# Sequence changes in a nanobody designed against a HigA family antidote protein

The target was the HigA family addiction module antidote protein from Sutterellaceae.

Target sequence: MKVKPIPEKTALPPGSMIGEMLAMQQISLSRFASALEMTETDAESLLAGSLPLTDAIAKKLETLLDLPAHFWLGLEASYRSDLKK

Starting nanobody (VHH) sequence: QVQLQESGGGLVQPGGSLRLSCAASGSIFIIYLMGWYRQAPGKQREQVATINSGGKKLYADSVKGRFTISRDNAKNTVYLQMNSLKPEDTAVYYCNAYASDPSGRIFASWGQGTQVTVSS

The predicted pose of the binder on its target:
Amino acid sequence: MKVKPIPEKTALPPGSMIGEMLAMQQISLSRFASALEMTETDAESLLAGSLPLTDAIAKKLETLLDLPAHFWLGLEASYRSDLKK
Amino acid sequence: QVQLQESGGGLVQPGGSLRLSCAASGSIFIIYLMGWYRQAPGKQREQVATINSGGKKLYADSVKGRFTISRDNAKNTVYLQMNSLKPEDTAVYYCNAYASDPSGRIFASWGQGTQVTVSS
């Protein structure tokens, strides 16, 4: 069996899910950065989990990806909680 | 936590159809997004289709017009109707869900996967 379930308790950065949705919708990094009103460098940092997902970013993600801002903030909270262990 | 159980996979000839089901159970507060991923041997897992709590459906380009995601909220179940199947659709299909707990934290839950094989 070549199935690899996602490991369990470790929260992934929100950027992991964002990246998957961008790929499914064929949204380029350039278009993503523009929609979030940030540079491509900052957009890459957000996708990698090194740039904090703020309220302002969450509201723009709601418009772009059609999931509410508190969903994105909830993902960020889970990720940051797991970083503290 | 949310537990997910997939069913409906199998062996089918090209041009055939299958309907996958994914039932969610357990400690369910709010499910924001449910969907299907697939992973073929030697390939990265890819997102195939999602349905959000408002009913918005998204599909990968490779399955648009052939696959339909739907949801029965009363049963906490999502379906993937797969029509006009091709050999390249061969993969293990995984259901997943993004759900909150009462604290507002968001967790991903994954099923064990169900094999779909499209072969002449």

All structures and all shifts in binding were predicted by computation, and none was confirmed by measurement.

Step 1. The starting binder received p.Asn52Leu/p.Arg105Tyr. Asn52, in CDR2, had hydrogen-bonded to the backbone of target Asp66, while Arg105, in CDR3, had only grazed target Gly74, Ser78, Ser81 and Asp82. Against the starting sequence, the pair was predicted to give a better binder, which became the parent sequence. In a shifted pose, Leu52 lay against target Met21, Asp66 and Leu67, and Tyr105 against target Ser78. Binder Lys56 gained a hydrogen bond to target Gln25 and binder Tyr98 reached target Leu12, although binder Ile106 lost its backbone hydrogen bond with target Gly74. Covering the nonpolar Met21 and Leu67 with leucine may have helped, but neither change was tested alone.

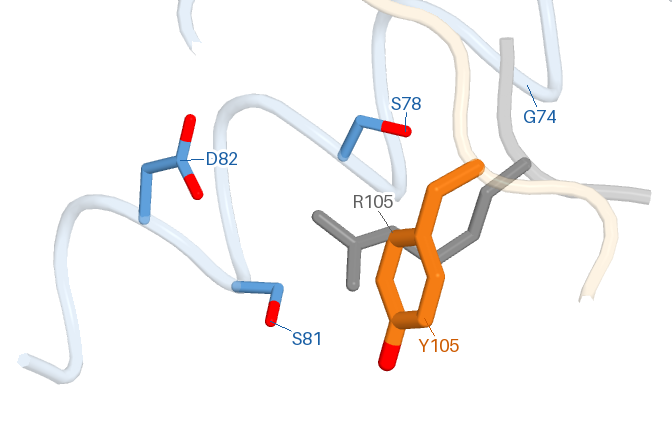
The p.Arg105Tyr change, with the old side chain in gray, the new one in orange, and target Gly74, Ser78, Ser81 and Asp82 in blue. In every panel, a dashed line is a polar contact in that particular model; some don't hold up in repeat predictions, and the text doesn't count them.

Step 2. The change p.Tyr98Trp replaced a CDR3 tyrosine that had contacted target Ala11, Leu12, Met17, Phe71 and Leu75 and hydrogen-bonded to the Leu12 backbone. With tryptophan in place, the target was predicted to be engaged about as well as by the parent sequence, which was retained. Trp98 kept contact with Leu12, Met17 and Leu75 but gave up Ala11, Phe71 and the hydrogen bond. Losses elsewhere included the salt bridge from binder Lys56 to target Asp66. The broader ring may have compensated by covering this hydrophobic patch in a different way.

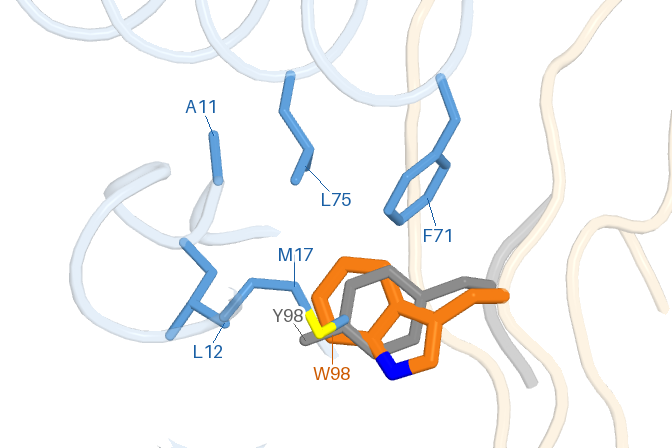
The p.Tyr98Trp change with target Ala11, Leu12, Met17, Phe71 and Leu75.

Step 3. In CDR2, p.Thr50Ser removed a methyl group from a residue in marginal contact with target Met24. The computed outcome for engagement was essentially no change, and the parent sequence stood. Ser50 was just as peripheral. Binder Arg45 gained contact with target Ile6, while binder Leu33 lost target Met17 and Leu67. The methyl group probably contributed little.

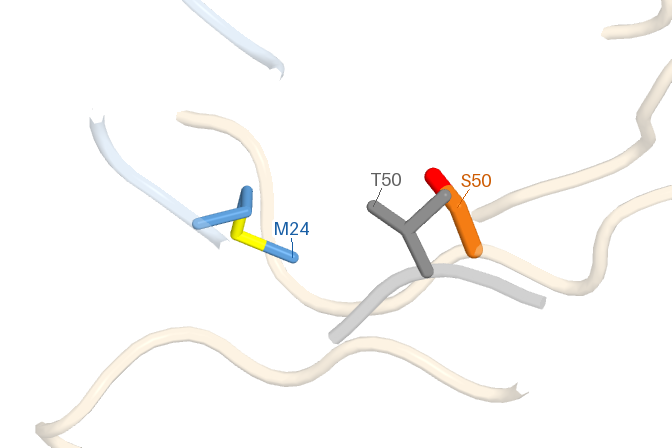
The p.Thr50Ser change beside target Met24.

Step 4. The change p.Phe107Thr altered a CDR3 residue that had only brushed target Lys9 and Ala11. Against the parent sequence, it was predicted to leave the binder about unchanged, and it was not adopted. Thr107 lightly touched target Ser78. Nearby, binder Tyr105 reached target Ala77, and binder Ile106 recovered its backbone bond with target Gly74. Tolerance of a small polar residue suggested that the phenyl ring had done little at the interface.

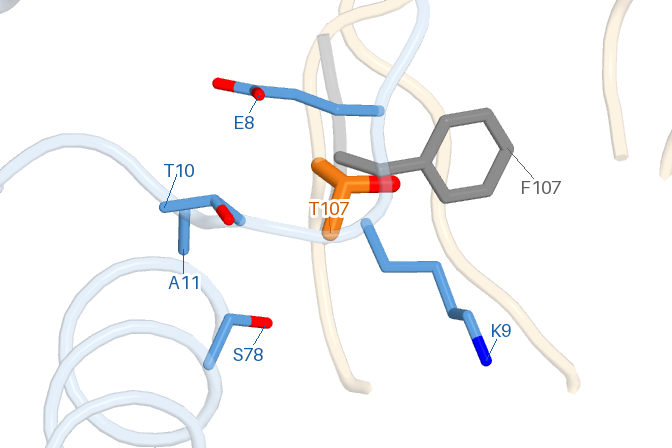
The p.Phe107Thr change with target Glu8, Lys9, Thr10, Ala11 and Ser78.

Step 5. The change p.Tyr98Leu replaced the ring that had spanned target Ala11, Leu12, Met17, Phe71 and Leu75. With leucine in place, the target was predicted to be engaged worse than by the parent sequence, so Tyr98 stayed. Leu98 still met Leu12, Met17 and Phe71 but lost Ala11, Leu75 and the hydrogen bond. Binder Leu33 lost its packing and binder Lys56 its salt bridge. Because tryptophan had shed both of these polar interactions at no evident cost, the likelier cause was the loss of a large aromatic surface extending to target Leu75.

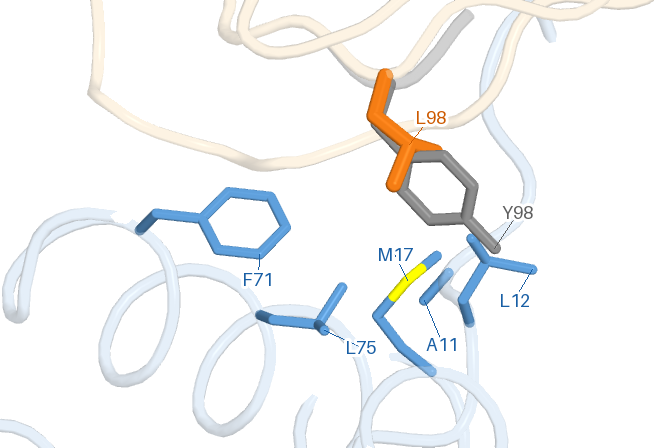
The p.Tyr98Leu change with target Ala11, Leu12, Met17, Phe71 and Leu75.

Step 6. In CDR2, p.Leu52Arg replaced the leucine resting against target Met21, Asp66 and Leu67. The predicted outcome for engagement was a loss, and the change was dropped. Arg52 hydrogen-bonded to the backbone of target Leu65 and kept Leu67, but no longer covered Met21 or Asp66. Binder Lys56 also lost its bond to target Gln25, and new CDR3 contacts with target Lys9 and Thr10 did not make up the difference. A charged group probably suited this largely nonpolar site less well than leucine.

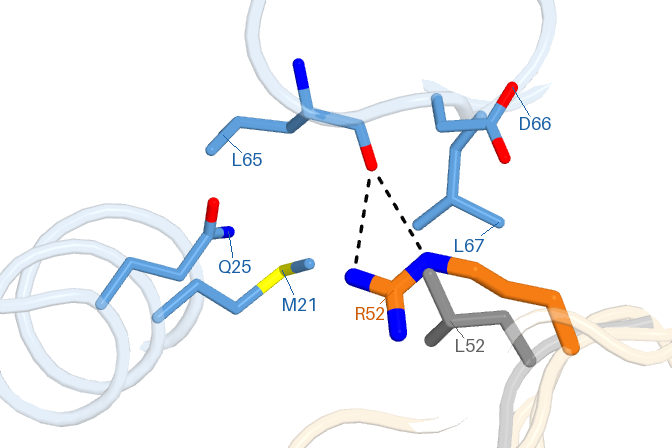
The p.Leu52Arg change with target Met21, Gln25, Leu65, Asp66 and Leu67.

Step 7. The changes p.Leu33Pro/p.Asp101Glu were made together. Leu33, in CDR1, had contacted target Met17 and Leu67, whereas Asp101, in CDR3, had no persistent partner. Against the parent sequence, the pair was predicted to give a poorer binder and was discarded. Pro33 added target Phe71 and Glu101 formed a salt bridge with target Lys9, but binder Lys56 lost its packing and salt bridge with target Asp66. These mixed effects did not readily explain the result. Proline may have strained the CDR1 backbone, although its effect was not isolated.

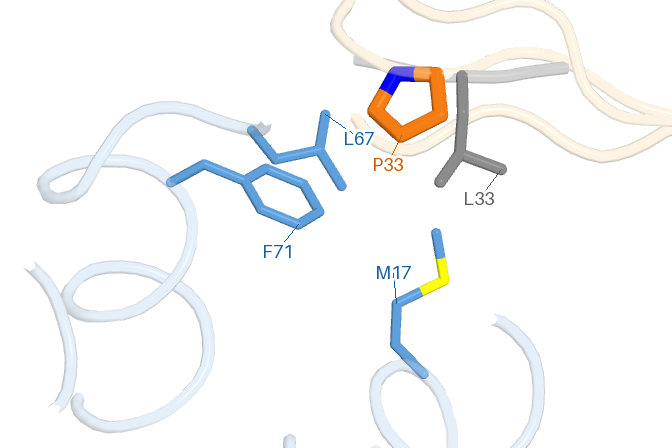
The p.Leu33Pro change with target Met17, Leu67 and Phe71.

Step 8. The change p.Leu58Trp enlarged a CDR2 residue seated on the target helix bearing Met21, Met24 and Gln25. With tryptophan in place, modelled engagement was worse than with the parent sequence, and Leu58 was kept. Trp58 touched the same target residues, while binder Lys56 lost its hydrogen bond to target Gln25 and binder Trp110 lost contact with target Ile6. The extra bulk may have disturbed a surface that leucine already fitted.

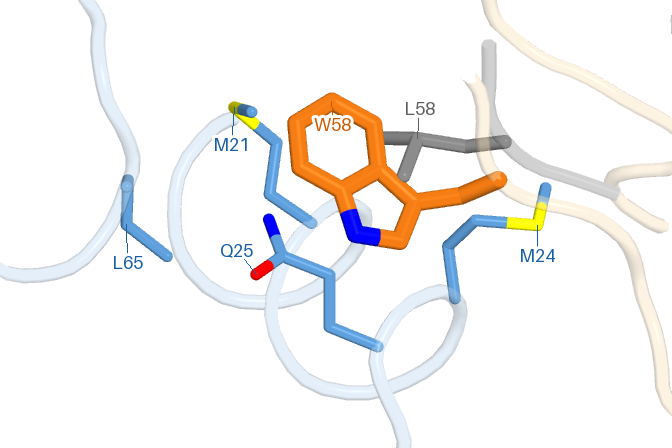
The p.Leu58Trp change with target Met21, Met24, Gln25 and Leu65.

Step 9. In CDR3, p.Ile106Val shortened a residue that had lain against target Phe71, Gly74 and Leu75, with its backbone hydrogen-bonded to target Ser78. The computed outcome was an improvement in engagement, and this variant became the parent sequence. Val106 preserved those interactions and restored the backbone-to-backbone hydrogen bond with Gly74. Binder Tyr105 also reached target Ala77, and binder Val92 met target Val3. The smaller side chain plausibly let the loop settle closer to the helix, where glycine left the main chain accessible.

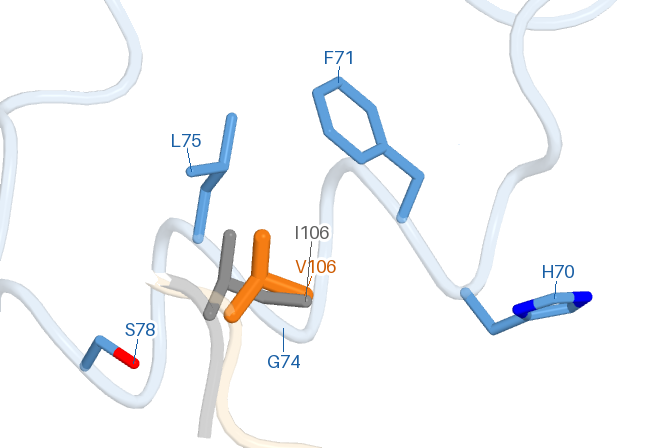
The p.Ile106Val change with target His70, Phe71, Gly74, Leu75 and Ser78.

Step 10. The change p.Phe107Arg replaced a ring that now only skimmed target Ser78. Against the parent sequence, it was predicted to yield a better binder, and it was carried forward. Arg107 rested on Ser78 and formed a salt bridge with target Asp82, a helical turn further along. Elsewhere, binder Leu52 regained contact with target Met21, and binder Val92 lost target Val3. As threonine had been neutral here in an earlier parent, the gain probably came from the charge pairing more than from removal of the ring.

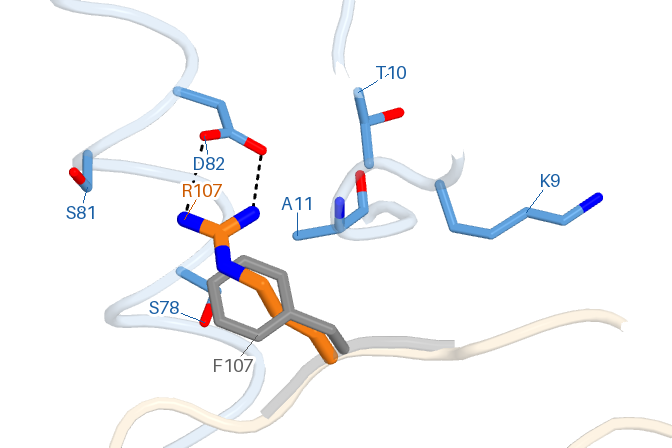
The p.Phe107Arg change with target Lys9, Thr10, Ala11, Ser78, Ser81 and Asp82.

Step 11. The change p.Tyr98Ile replaced the tyrosine then contacting target Leu12, Met17, Phe71 and Leu75. With isoleucine in place, the target was expected to be engaged worse than by the parent sequence, which was retained. Ile98 reached only Met17 and Phe71. As with leucine, hydrophobic character seemed insufficient without the reach of an aromatic ring.

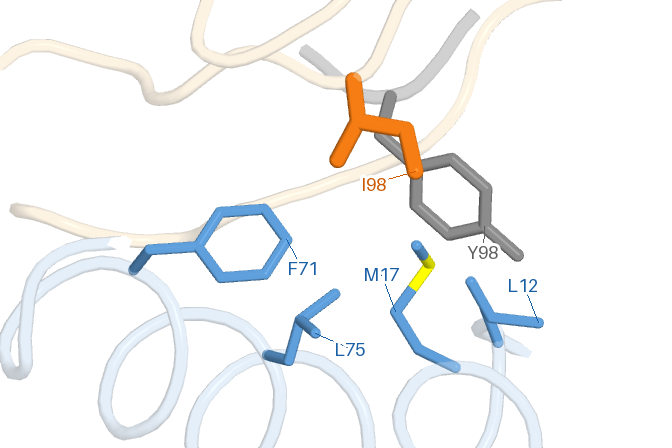
The p.Tyr98Ile change with target Leu12, Met17, Phe71 and Leu75.

Step 12. In CDR3, p.Ala108Phe/p.Ser109Ala altered adjacent residues. Ala108 had made glancing contact with target Lys9, and Ser109 had no stable contact. The predicted outcome for engagement was a large loss, and neither change was kept. Phe108 lay along target Thr10, Ala11 and Leu12 and formed a backbone hydrogen bond with Thr10, while Ala109 found no partner. The added contacts did not explain the loss, which could not be assigned to either change alone.

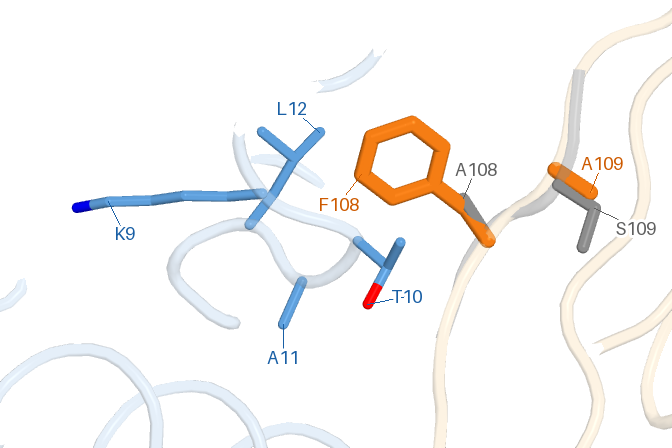
The p.Ala108Phe/p.Ser109Ala changes with target Lys9, Thr10, Ala11 and Leu12.

Step 13. The changes p.Gly104Asp/p.Val106Pro were also in CDR3. Gly104 had grazed target Gly74, while Val106 had contacted target Phe71, Gly74 and Leu75 and bonded through its backbone to Gly74 and Ser78. Against the parent sequence, the pair was predicted to give a far poorer binder and was rejected. Asp104 made no lasting contact. Pro106 retained the packing but lost the hydrogen bonds, and binder Arg107 parted from target Ser78 and Asp82. Proline cannot donate a backbone hydrogen bond and may have displaced this segment, although the loss of a flexible glycine could also have contributed.

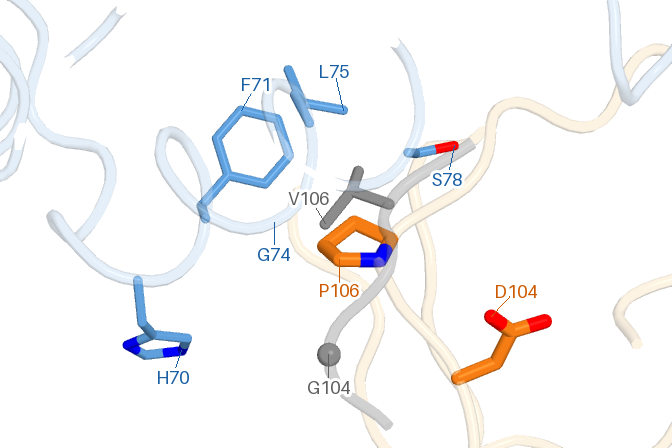
The p.Gly104Asp/p.Val106Pro changes with target His70, Phe71, Gly74, Leu75 and Ser78.

Step 14. The change p.Ala108Leu enlarged the CDR3 residue that had lightly touched target Lys9. With leucine in place, the target was predicted to be engaged about as well as by the parent sequence, and Ala108 was retained. Leu108 merely brushed target Leu12, and binder Leu33 lost contact with target Leu67. This peripheral position appeared to accept some added bulk without benefiting from it.

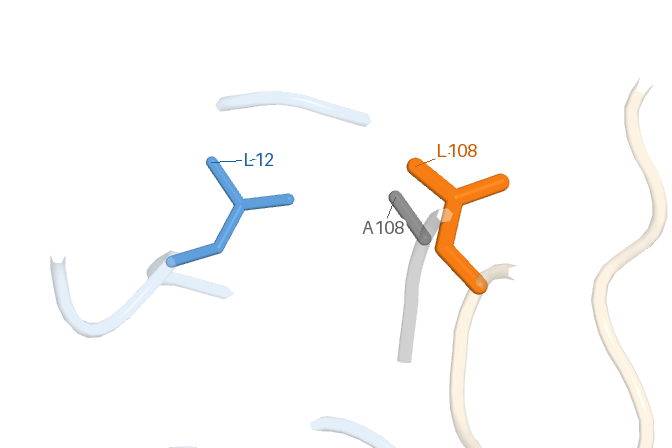
The p.Ala108Leu change beside target Leu12.

Step 15. The changes p.Tyr32Met/p.Tyr98Asp were combined. Tyr32, in CDR1, had rested on target Pro68, His70 and Phe71 and hydrogen-bonded to His70, while Tyr98 had covered target Leu12, Met17, Phe71 and Leu75. The computed outcome was a large loss of engagement, and the parent sequence stood. The pose shifted, Met32 kept the packing without the hydrogen bond, and Asp98 contacted only Phe71. A short, charged side chain on a hydrophobic patch was a likely cause, consistent with the other position 98 variants, but the share due to Met32 was unknown.

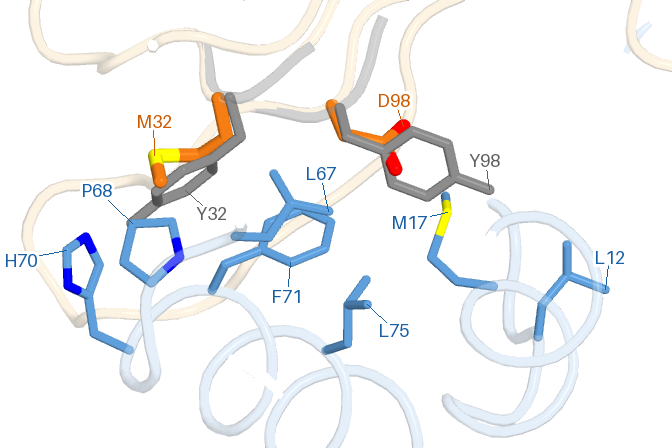
The p.Tyr32Met/p.Tyr98Asp changes with target Leu12, Met17, Leu67, Pro68, His70, Phe71 and Leu75.

Step 16. The change p.Ser109Arg replaced a CDR3 serine with no persistent target contact. Against the parent sequence, it was predicted to leave binding about unchanged, and it was not adopted. Arg109 likewise found no stable partner, so its length and charge were probably accommodated in solvent.

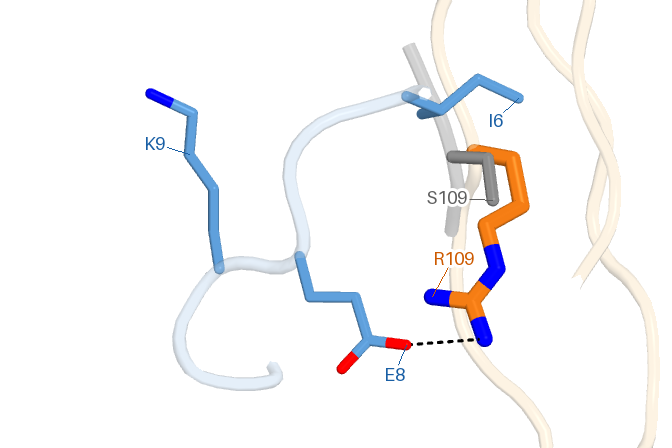
The p.Ser109Arg change with target Ile6, Glu8 and Lys9.

The best design overall was that of step 10, which carried p.Asn52Leu/p.Arg105Tyr/p.Ile106Val/p.Phe107Arg. It was predicted to bind far better than the starting nanobody, and its interface was modelled with confidence.

Final sequence: QVQLQESGGGLVQPGGSLRLSCAASGSIFIIYLMGWYRQAPGKQREQVATILSGGKKLYADSVKGRFTISRDNAKNTVYLQMNSLKPEDTAVYYCNAYASDPSGYVRASWGQGTQVTVSS

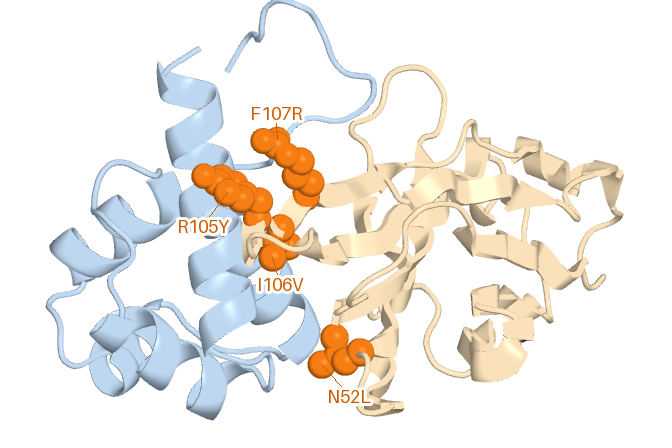
The whole final complex, with the target in pale blue, the binder in pale orange, and the side chains that differ from the start as orange spheres.

Taken together, the predictions favored a closely fitted hydrophobic center bordered by polar contacts. At binder position 98 they favored a large aromatic residue over target Leu12, Met17, Phe71 and Leu75, with tyrosine and tryptophan about equal. In CDR2, leucine was preferred to arginine at position 52, over target Met21 and Leu67, and to tryptophan at position 58, over target Met21, Met24 and Gln25. In CDR3, the preference was for a compact valine at position 106, with its backbone bonded to target Gly74 and Ser78, followed by an arginine at position 107 to pair with target Asp82.

Binder Tyr32, Leu33 and Tyr105 added packing in the final model, although none was varied alone. Binder Tyr37, Lys56 and Asp61 made polar contacts with target Glu20, Asp66 and Gln26, respectively, and were never changed. Single changes at binder positions 50, 108 and 109 offered no predicted gain. The predictions argued against smaller aliphatic residues at position 98, arginine at 52 and extra bulk at 58. Less certainly, because these came only in paired changes, they also argued against proline at 33 or 106, aspartate at 98 or 104, and phenylalanine at 108.